The target is a HAD domain-containing protein from Phaeodactylibacter xiamenensis.

Target sequence: MDKIIFLDLDGVLINPFPAWKPDEEDRDGYARFNPDCTAHLRTLLEAYPALKIVISSSRRVGKSLEELEAIFAFRGIKNKVIGKIPEPGEQYLSRAEEIVQYVGQQGLRHFLILDDDRSLLQLPTAYAPYLVLTEYRAGFDEACLEKAIGIVEGWENKT

Starting nanobody, numbered sequentially along the chain: QVQLQESGGGLVQAGGSLRLSCAASGSGFRILAMGWYRQAPGKEREFVAGIDDEGDTEYADSVKGRFTISRDNDTVYLQMNSLKPEDTAVYYCAAIVIDYRRGGEFKAYWGQGTQVTVSS

Here is the predicted structure of the unmutated complex.
Amino acid sequence: MDKIIFLDLDGVLINPFPAWKPDEEDRDGYARFNPDCTAHLRTLLEAYPALKIVISSSRRVGKSLEELEAIFAFRGIKNKVIGKIPEPGEQYLSRAEEIVQYVGQQGLRHFLILDDDRSLLQLPTAYAPYLVLTEYRAGFDEACLEKAIGIVEGWENKT
Amino acid sequence: QVQLQESGGGLVQAGGSLRLSCAASGSGFRILAMGWYRQAPGKEREFVAGIDDEGDTEYADSVKGRFTISRDNDTVYLQMNSLKPEDTAVYYCAAIVIDYRRGGEFKAYWGQGTQVTVSS
Repeated sequence: MDKIIFLDLDGVLINPFPAWKPDEEDRDGYARFNPDCTAHLRTLLEAYPALKIVISSSRRVGKSLEELEAIFAFRGIKNKVIGKIPEPGEQYLSRAEEIVQYVGQQGLRHFLILDDDRSLLQLPTAYAPYLVLTEYRAGFDEACLEKAIGIVEGWENKT
Repeated sequence: QVQLQESGGGLVQAGGSLRLSCAASGSGFRILAMGWYRQAPGKEREFVAGIDDEGDTEYADSVKGRFTISRDNDTVYLQMNSLKPEDTAVYYCAAIVIDYRRGGEFKAYWGQGTQVTVSS
């Protein structure tokens, strides 16, 4: 059974402060990730190798899975991006609805959500324990990493 | 979309002062922060000062104590005192915006720049 991180980018790995340049690109021509936030994500993934990434970010639109994998590989996160939430069709879905639909369609049992979107506080109550809500200025900081570890550890310790 | 209109640049002697201003206009967005960046010839664009929608400010170490950023609605000001030749650059106004419904992409909008020249 897959163990999934639903990963947003803006407000998680891409944030405006401190000394942030939102248009700044890395050498591969894609937006620069905050190096501390990216290092925290690498720490989580290295500690729990079974974790895989499904991209939930609006930045997934118009990008193939191969392109998304290349972006992350360039930033030192290799072979972890296995999917993306399907691009919006004619029917509008909120971020929460997109995640709930993906979880149900894939039969996911173990997942966590890394996102700064406060509308996710309206997720069904059963989802609340798996939300790591970042503050967009800080992104995926040390406190968020600790929360994510606690969620993953909780999967192993529940009866 | 956002449009930014800068004013206040010019030539000034070392030790002098200038006041830059930048007015943002447009619709369909939330301005998260406004600020100033600068670029000297042959150098990278660098952050100078920013102010967010809660009134919190940030300054580059090189200007701290000499420059003051302030904001009145969608207009941002940079009071530059004790100017040094090293402050000579094109100064760009920036606005950082977000689609707050989804925590969407951060986007920067930039002004065309205003030249500040500090003679010794």

All structures and outcomes here were computed from models of the binding interface, and none was measured.

The first variant combined E54→L in CDR2 with A108→G in CDR3. E54 had no stable partner, and A108 rested against target P22. The variant ranked about level with the starting design, which remained the reference. L54 reached target R137, while G108 only grazed target P22 and D23, so a small gain may have offset a small loss.

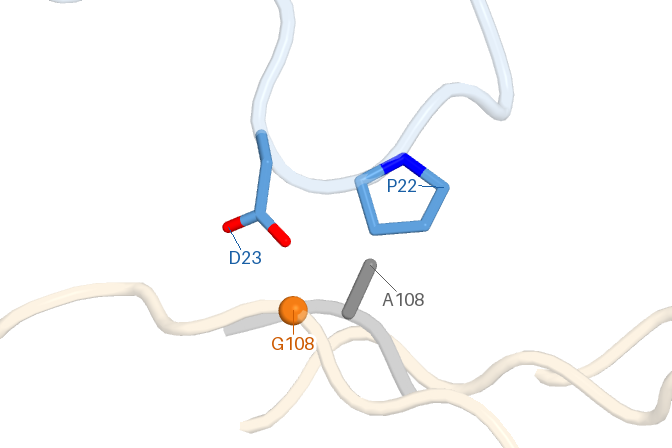
A108→G beside target P22 and D23, with the old side chain in gray, the new one in orange and target residues in blue. The close-ups each come from a single predicted structure, whose polar contacts are dashed; the description keeps to bonds found in a majority of the models.

Four CDR3 edits came next: R102→S, E105→M, F106→W and A108→I. R102 had brushed target S58 and R95, E105 lay against target D10 and R59, and A108 met target P22. F106 sat among target D10, G11, I14, P16, W20 and Y136, with a backbone hydrogen bond to D10. The variant ranked lower and could not be placed reliably on the target. Tryptophan may have been too bulky for the F106 site, though no edit was isolated.

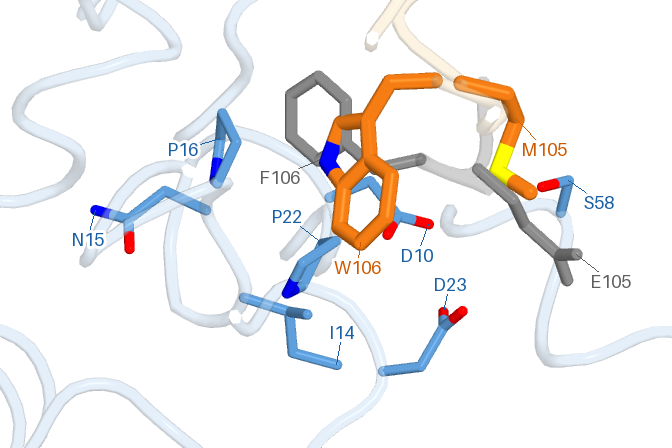
F106→W and E105→M with target D10, I14, N15, P16, P22, D23 and S58.

E105→I and F106→V put branched hydrocarbon side chains in place of the glutamate beside target R59 and the ring between target D10 and Y136. Predicted affinity fell. No dependable pose emerged, perhaps because valine could not fill the ring's space, or because isoleucine suited the charged neighbors poorly.

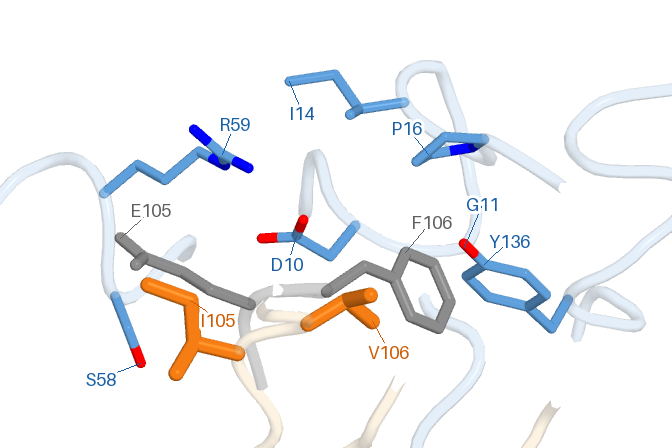
F106→V and E105→I with target D10, G11, I14, P16, S58, R59 and Y136.

R102→Y changed a light contact with target S58 and R95, and the accompanying F106→R replaced the ring beside target I14, P16 and Y136. The pair underperformed in silico, and its placement was uncertain. Burying a charge in that partly nonpolar site would plausibly be costly.

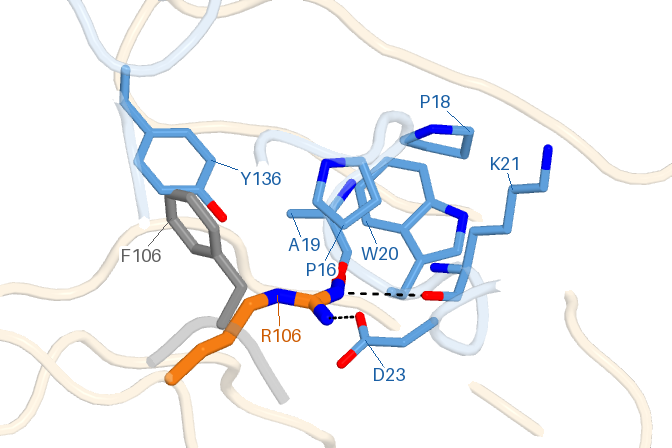
F106→R with target P16, P18, A19, W20, K21, D23 and Y136.

G103→R, at a glycine that skimmed target D8, D116 and D117, was paired with F106→M in the site lined by target I14 and Y136. By the model, this variant was less likely to bind, and it had no convincing pose. Methionine is hydrophobic but lacks a flat, rigid face. A preference for phenylalanine's shape would fit all four replacements, although each came with other edits.

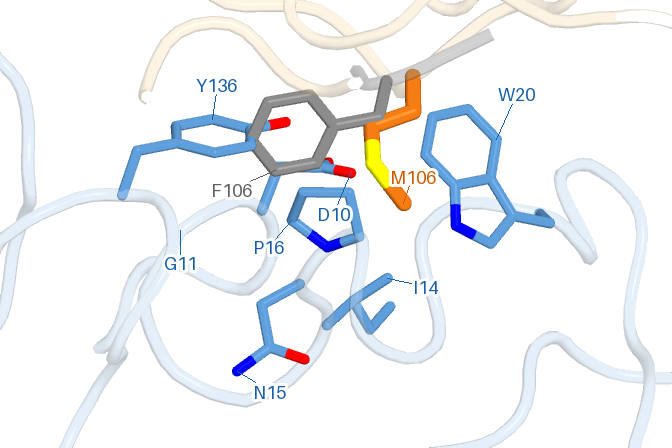
F106→M with target D10, G11, I14, N15, P16, W20 and Y136.

A33→E alone changed a CDR1 alanine that touched target F17. It ranked below the reference. The model found no trustworthy pose, probably because a carboxylate would have to shed water to lie against an aromatic surface.

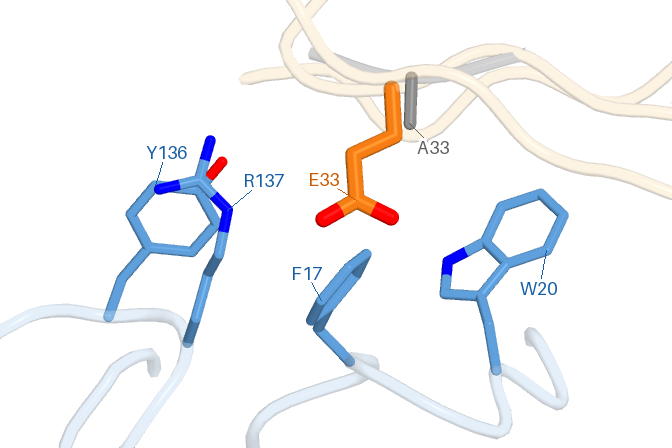
A33→E with target F17, W20, Y136 and R137.

The next variant joined A33→V and E58→K to E54→L and A108→G. In the reference, A33, E58 and A108 touched target F17, P18 and P22 respectively, and E54 had no lasting contact. Predicted affinity rose, and all four edits entered the reference.

V33 touched both F17 and W20 of the target, while K58 in CDR2 lay along target W20 and hydrogen-bonded to the backbone of target P18. L54 met target R137, and G108 made a backbone hydrogen bond to target D23. Elsewhere, binder R30 gained a hydrogen bond to target Y136, and binder D52 and I96 reached target W20 and K21 respectively. Since E54→L and A108→G had been neutral together, the gain probably depended on V33, K58 or both, which added nonpolar surface around the target's tryptophan.

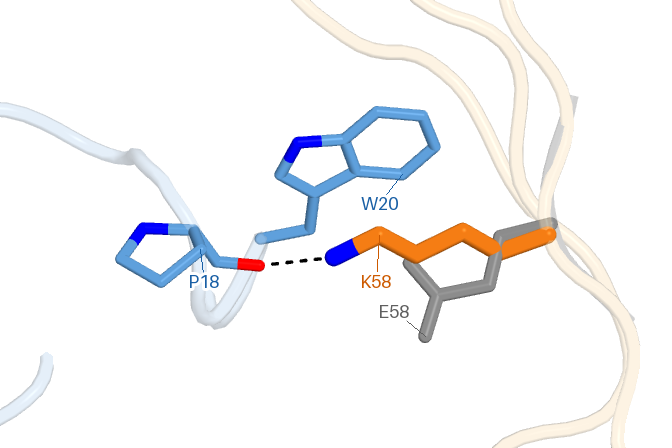
E58→K with target P18 and W20, the old binder overlaid on the new pose.

R101→G removed a CDR3 side chain with no consistent target contact. Predicted affinity was essentially unchanged, and the edit was not kept. Glycine found no partner either, suggesting that this arginine contributed little.

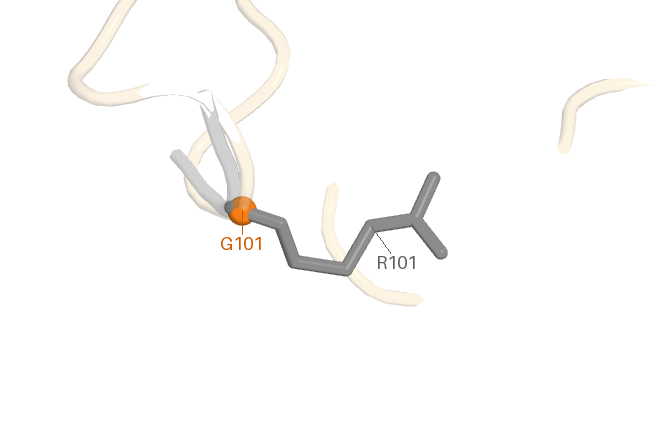
R101→G, with no target residue near enough to draw.

I31→V in CDR1 came with A94→M at the base of CDR3. I31 had no settled contact, and A94 only just reached target P22. The variant outperformed the reference in silico and replaced it. V31 remained without a partner, whereas M94 pressed against the proline ring. The longer side chain plausibly filled a gap, though this pair alone could not assign the credit.

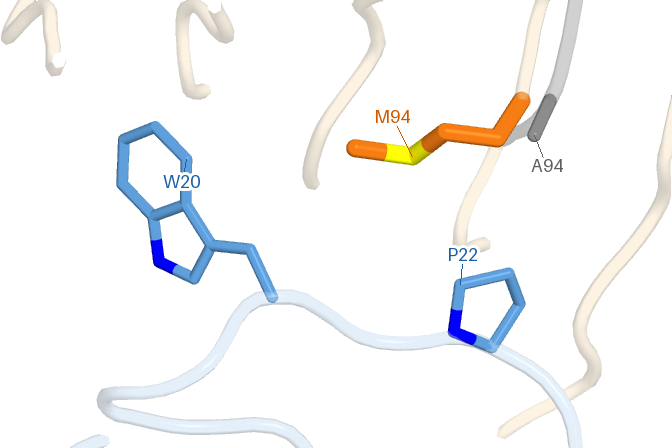
A94→M with target W20 and P22.

L54→F, G103→I, F106→S and Y109→F were applied together. L54 had leaned on target R137, G103 grazed target S58 and R95, and Y109 grazed target P22. F106 was surrounded by target D10, G11, I14, N15, P16 and Y136. Predicted affinity fell sharply. F54 and I103 kept similar contacts and F109 lost a marginal one, but S106 retained only target Y136, to which it hydrogen-bonded. Emptying the ring's site was the likeliest cause.

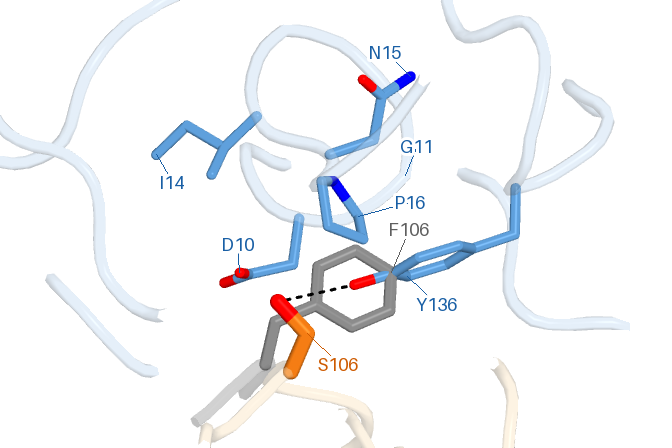
F106→S with target D10, G11, I14, N15, P16 and Y136.

Another variant carried L32→F, D52→Q, R102→T and G108→F. L32 had contacted target Y136, and D52 touched target W20 and formed a salt bridge with target R137. R102 and G108 made backbone hydrogen bonds to target S58 and D23 respectively. The variant ranked far lower, with no reliable pose. Losing the aspartate's charge or crowding the interface with two rings could each have been responsible.

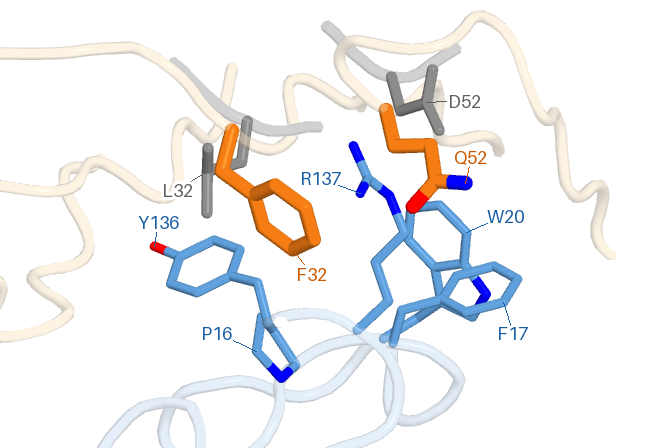
L32→F and D52→Q with target P16, F17, W20, Y136 and R137.

L54→E restored the original glutamate where leucine met target R137, while Y109→G removed a ring at the edge of target P22. The pair ranked about the same as the reference and was not adopted. E54 formed a salt bridge with R137, G109 skimmed target P22 and D23, and binder F106 lost touch with target N15. An exposed ion pair competes with water, which may explain why it brought no clear benefit.

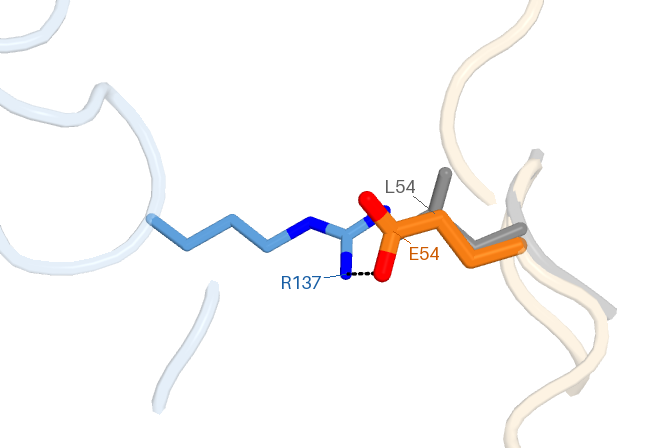
L54→E with target R137.

L54→E was then combined with M94→A, reverting residues that lay against target R137 and P22 respectively. This variant underperformed in silico. E54 again paired with R137 but also sat near the like charge of target E135, and A94 still touched P22. Because L54→E had been tolerated in the preceding variant, the loss of methionine's larger surface seemed the likelier cause, with repulsion possibly contributing.

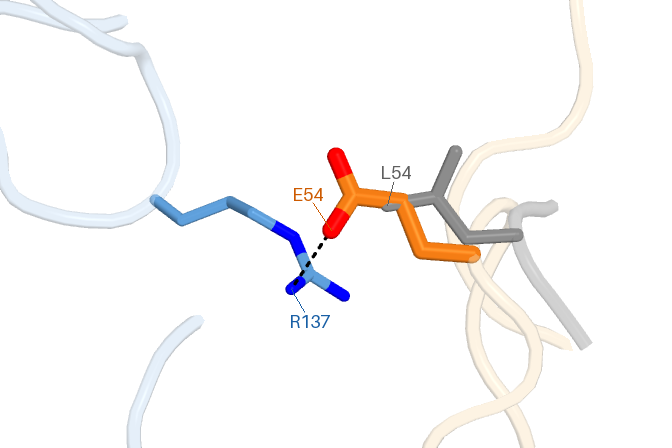
L54→E beside target R137.

I98→A shortened a CDR3 residue that had no stable contact with the target. Predicted affinity rose greatly, and the variant became the reference. A98 had no partner either. Binder D53 gained contact with target Y136, while binder I96 lost target W20 and binder F106 lost target P16. These shifts did not explain so large a gain, though the smaller residue may have let the loop settle more favorably.

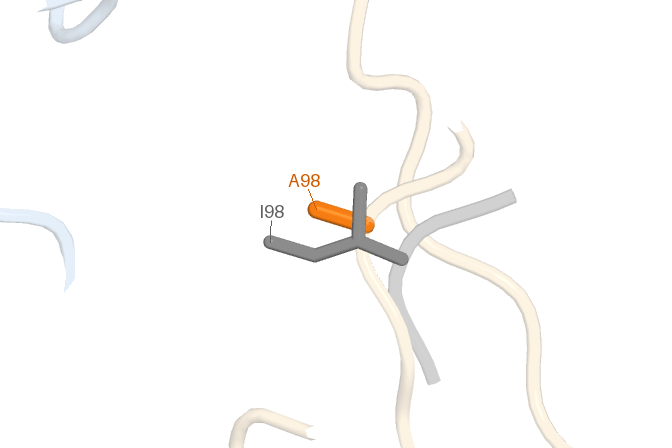
I98→A, with no target residue near enough to draw.

G103→K added a long, positive side chain where glycine had brushed target S58 and R95. By the model, binding was about as likely as before, so the reference stood. K103 touched target Y92, hydrogen-bonded to the backbone of target L93 and formed a salt bridge with target E98. Meanwhile, binder E105 sat close to the like charge of target D10. That repulsion, or the cost of ordering a flexible lysine, may have canceled the gains.

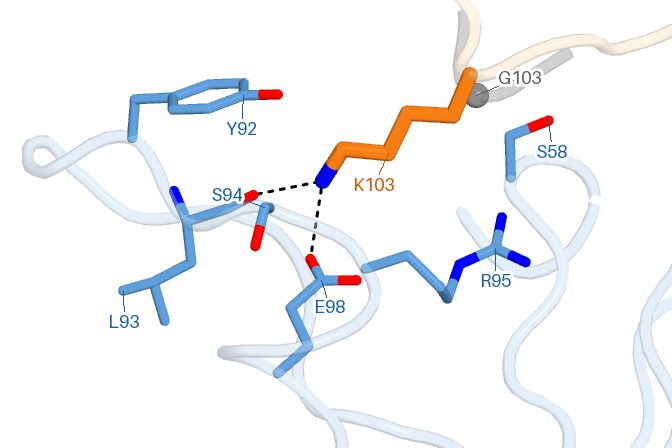
G103→K with target S58, Y92, L93, S94, R95 and E98.

L32→G, L54→Y, D56→W and K58→A altered CDR1 and CDR2 together. L32 had held target Y136 through side-chain contact and a backbone hydrogen bond, and L54 met target R137. D56 grazed target W20, while K58 lay against that ring and bonded to the backbone of target P18. The variant ranked much lower, and its pose was unresolved. Stripping two contacting side chains while adding two bulky ones probably spoiled the fit, but their shares could not be separated.

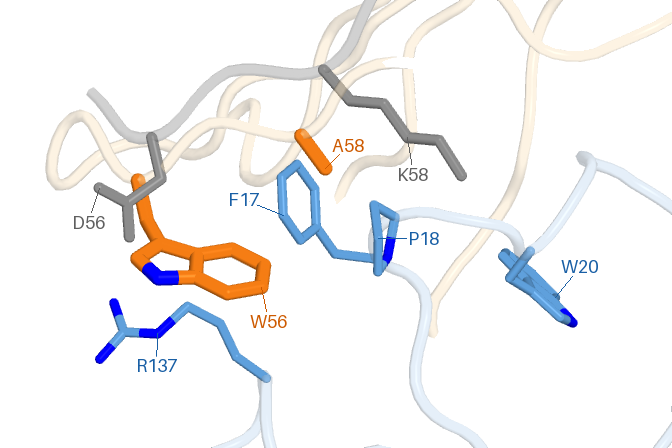
K58→A and D56→W with target F17, P18, W20 and R137.

I96→A trimmed the CDR3 side chain spanning target P16 and P22. This single edit made the nanobody far less likely to bind, by the model. A96 touched target W20 instead of the prolines, and binder V33, F47 and D52 all lost that tryptophan. Binder L32 and V33 picked up target P16, and V33 also met target P18. Isoleucine's bulk apparently kept the surrounding interface in register.

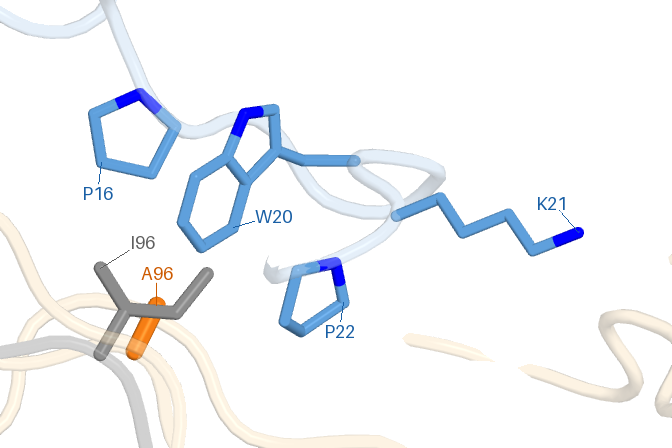
I96→A with target P16, W20, K21 and P22.

V33→S put a small polar residue in place of the valine against target W20. It underperformed by a wide margin in silico. S33 touched target F17 and W20, and binder F106 regained target P16, but binder K58 lost its contact with W20. Together with A33→E, this suggested that the aromatic patch favored a nonpolar partner, and that proximity alone was not enough.

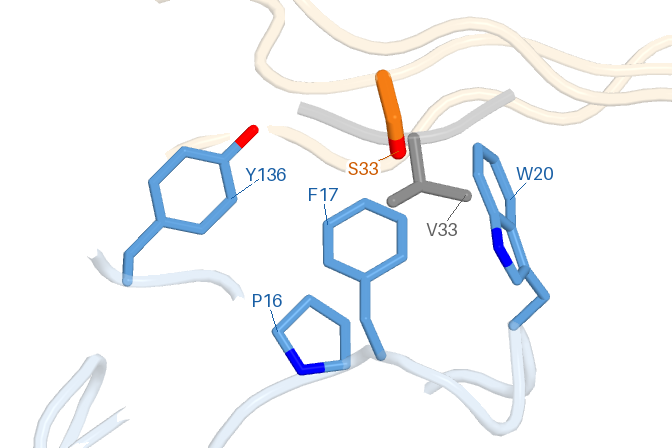
V33→S with target P16, F17, W20 and Y136.

The best design overall was the reference established by I98→A, which also carried I31→V, A33→V, E54→L, E58→K, A94→M and A108→G. It ranked far higher than the starting nanobody, and its interface was predicted with confidence.

Final sequence: QVQLQESGGGLVQAGGSLRLSCAASGSGFRVLVMGWYRQAPGKEREFVAGIDDLGDTKYADSVKGRFTISRDNDTVYLQMNSLKPEDTAVYYCMAIVADYRRGGEFKGYWGQGTQVTVSS

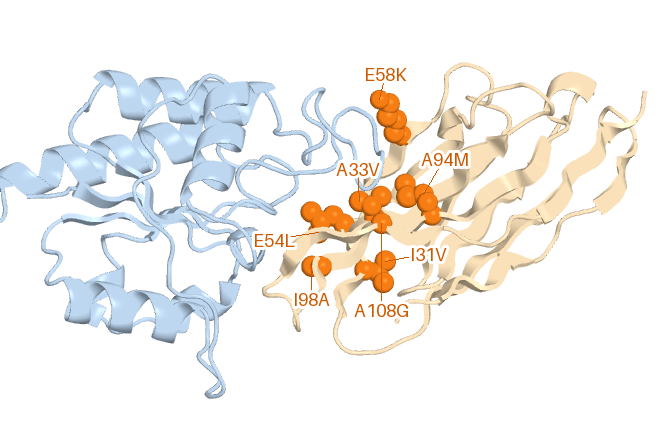
The final complex, with the target in pale blue, the binder in pale orange and side chains that differ from the start as orange spheres.

The predictions favor a binder that encloses the target's loop from P16 to D23 with well-fitted nonpolar side chains. On the binder, that means isoleucine at 96 across target P16 and P22, a small hydrophobic residue such as valine at 33 against target W20, and probably methionine at 94 against target P22. Framework residues F47 and W110 add aromatic contacts, while binder Y37, K58 and G108 secure the loop through hydrogen bonds involving backbone atoms.

Beside that loop, the predictions favor keeping phenylalanine at binder position 106, among target D10, G11, N15 and Y136. Binder L32 against target Y136, and the salt bridges from binder D52 and D53 to target R137 and from binder E105 to target R59, also appear worth keeping, although none was tested alone. Alanine is strongly preferred to isoleucine at binder position 98 despite having no steady contact, while positions 54, 101, 103 and 109 tolerate some change.

The predictions argue against polar or charged residues at binder position 33, shrinking I96 and replacing F106. They also give little reason to add salt bridges at the rim, which did not raise predicted affinity.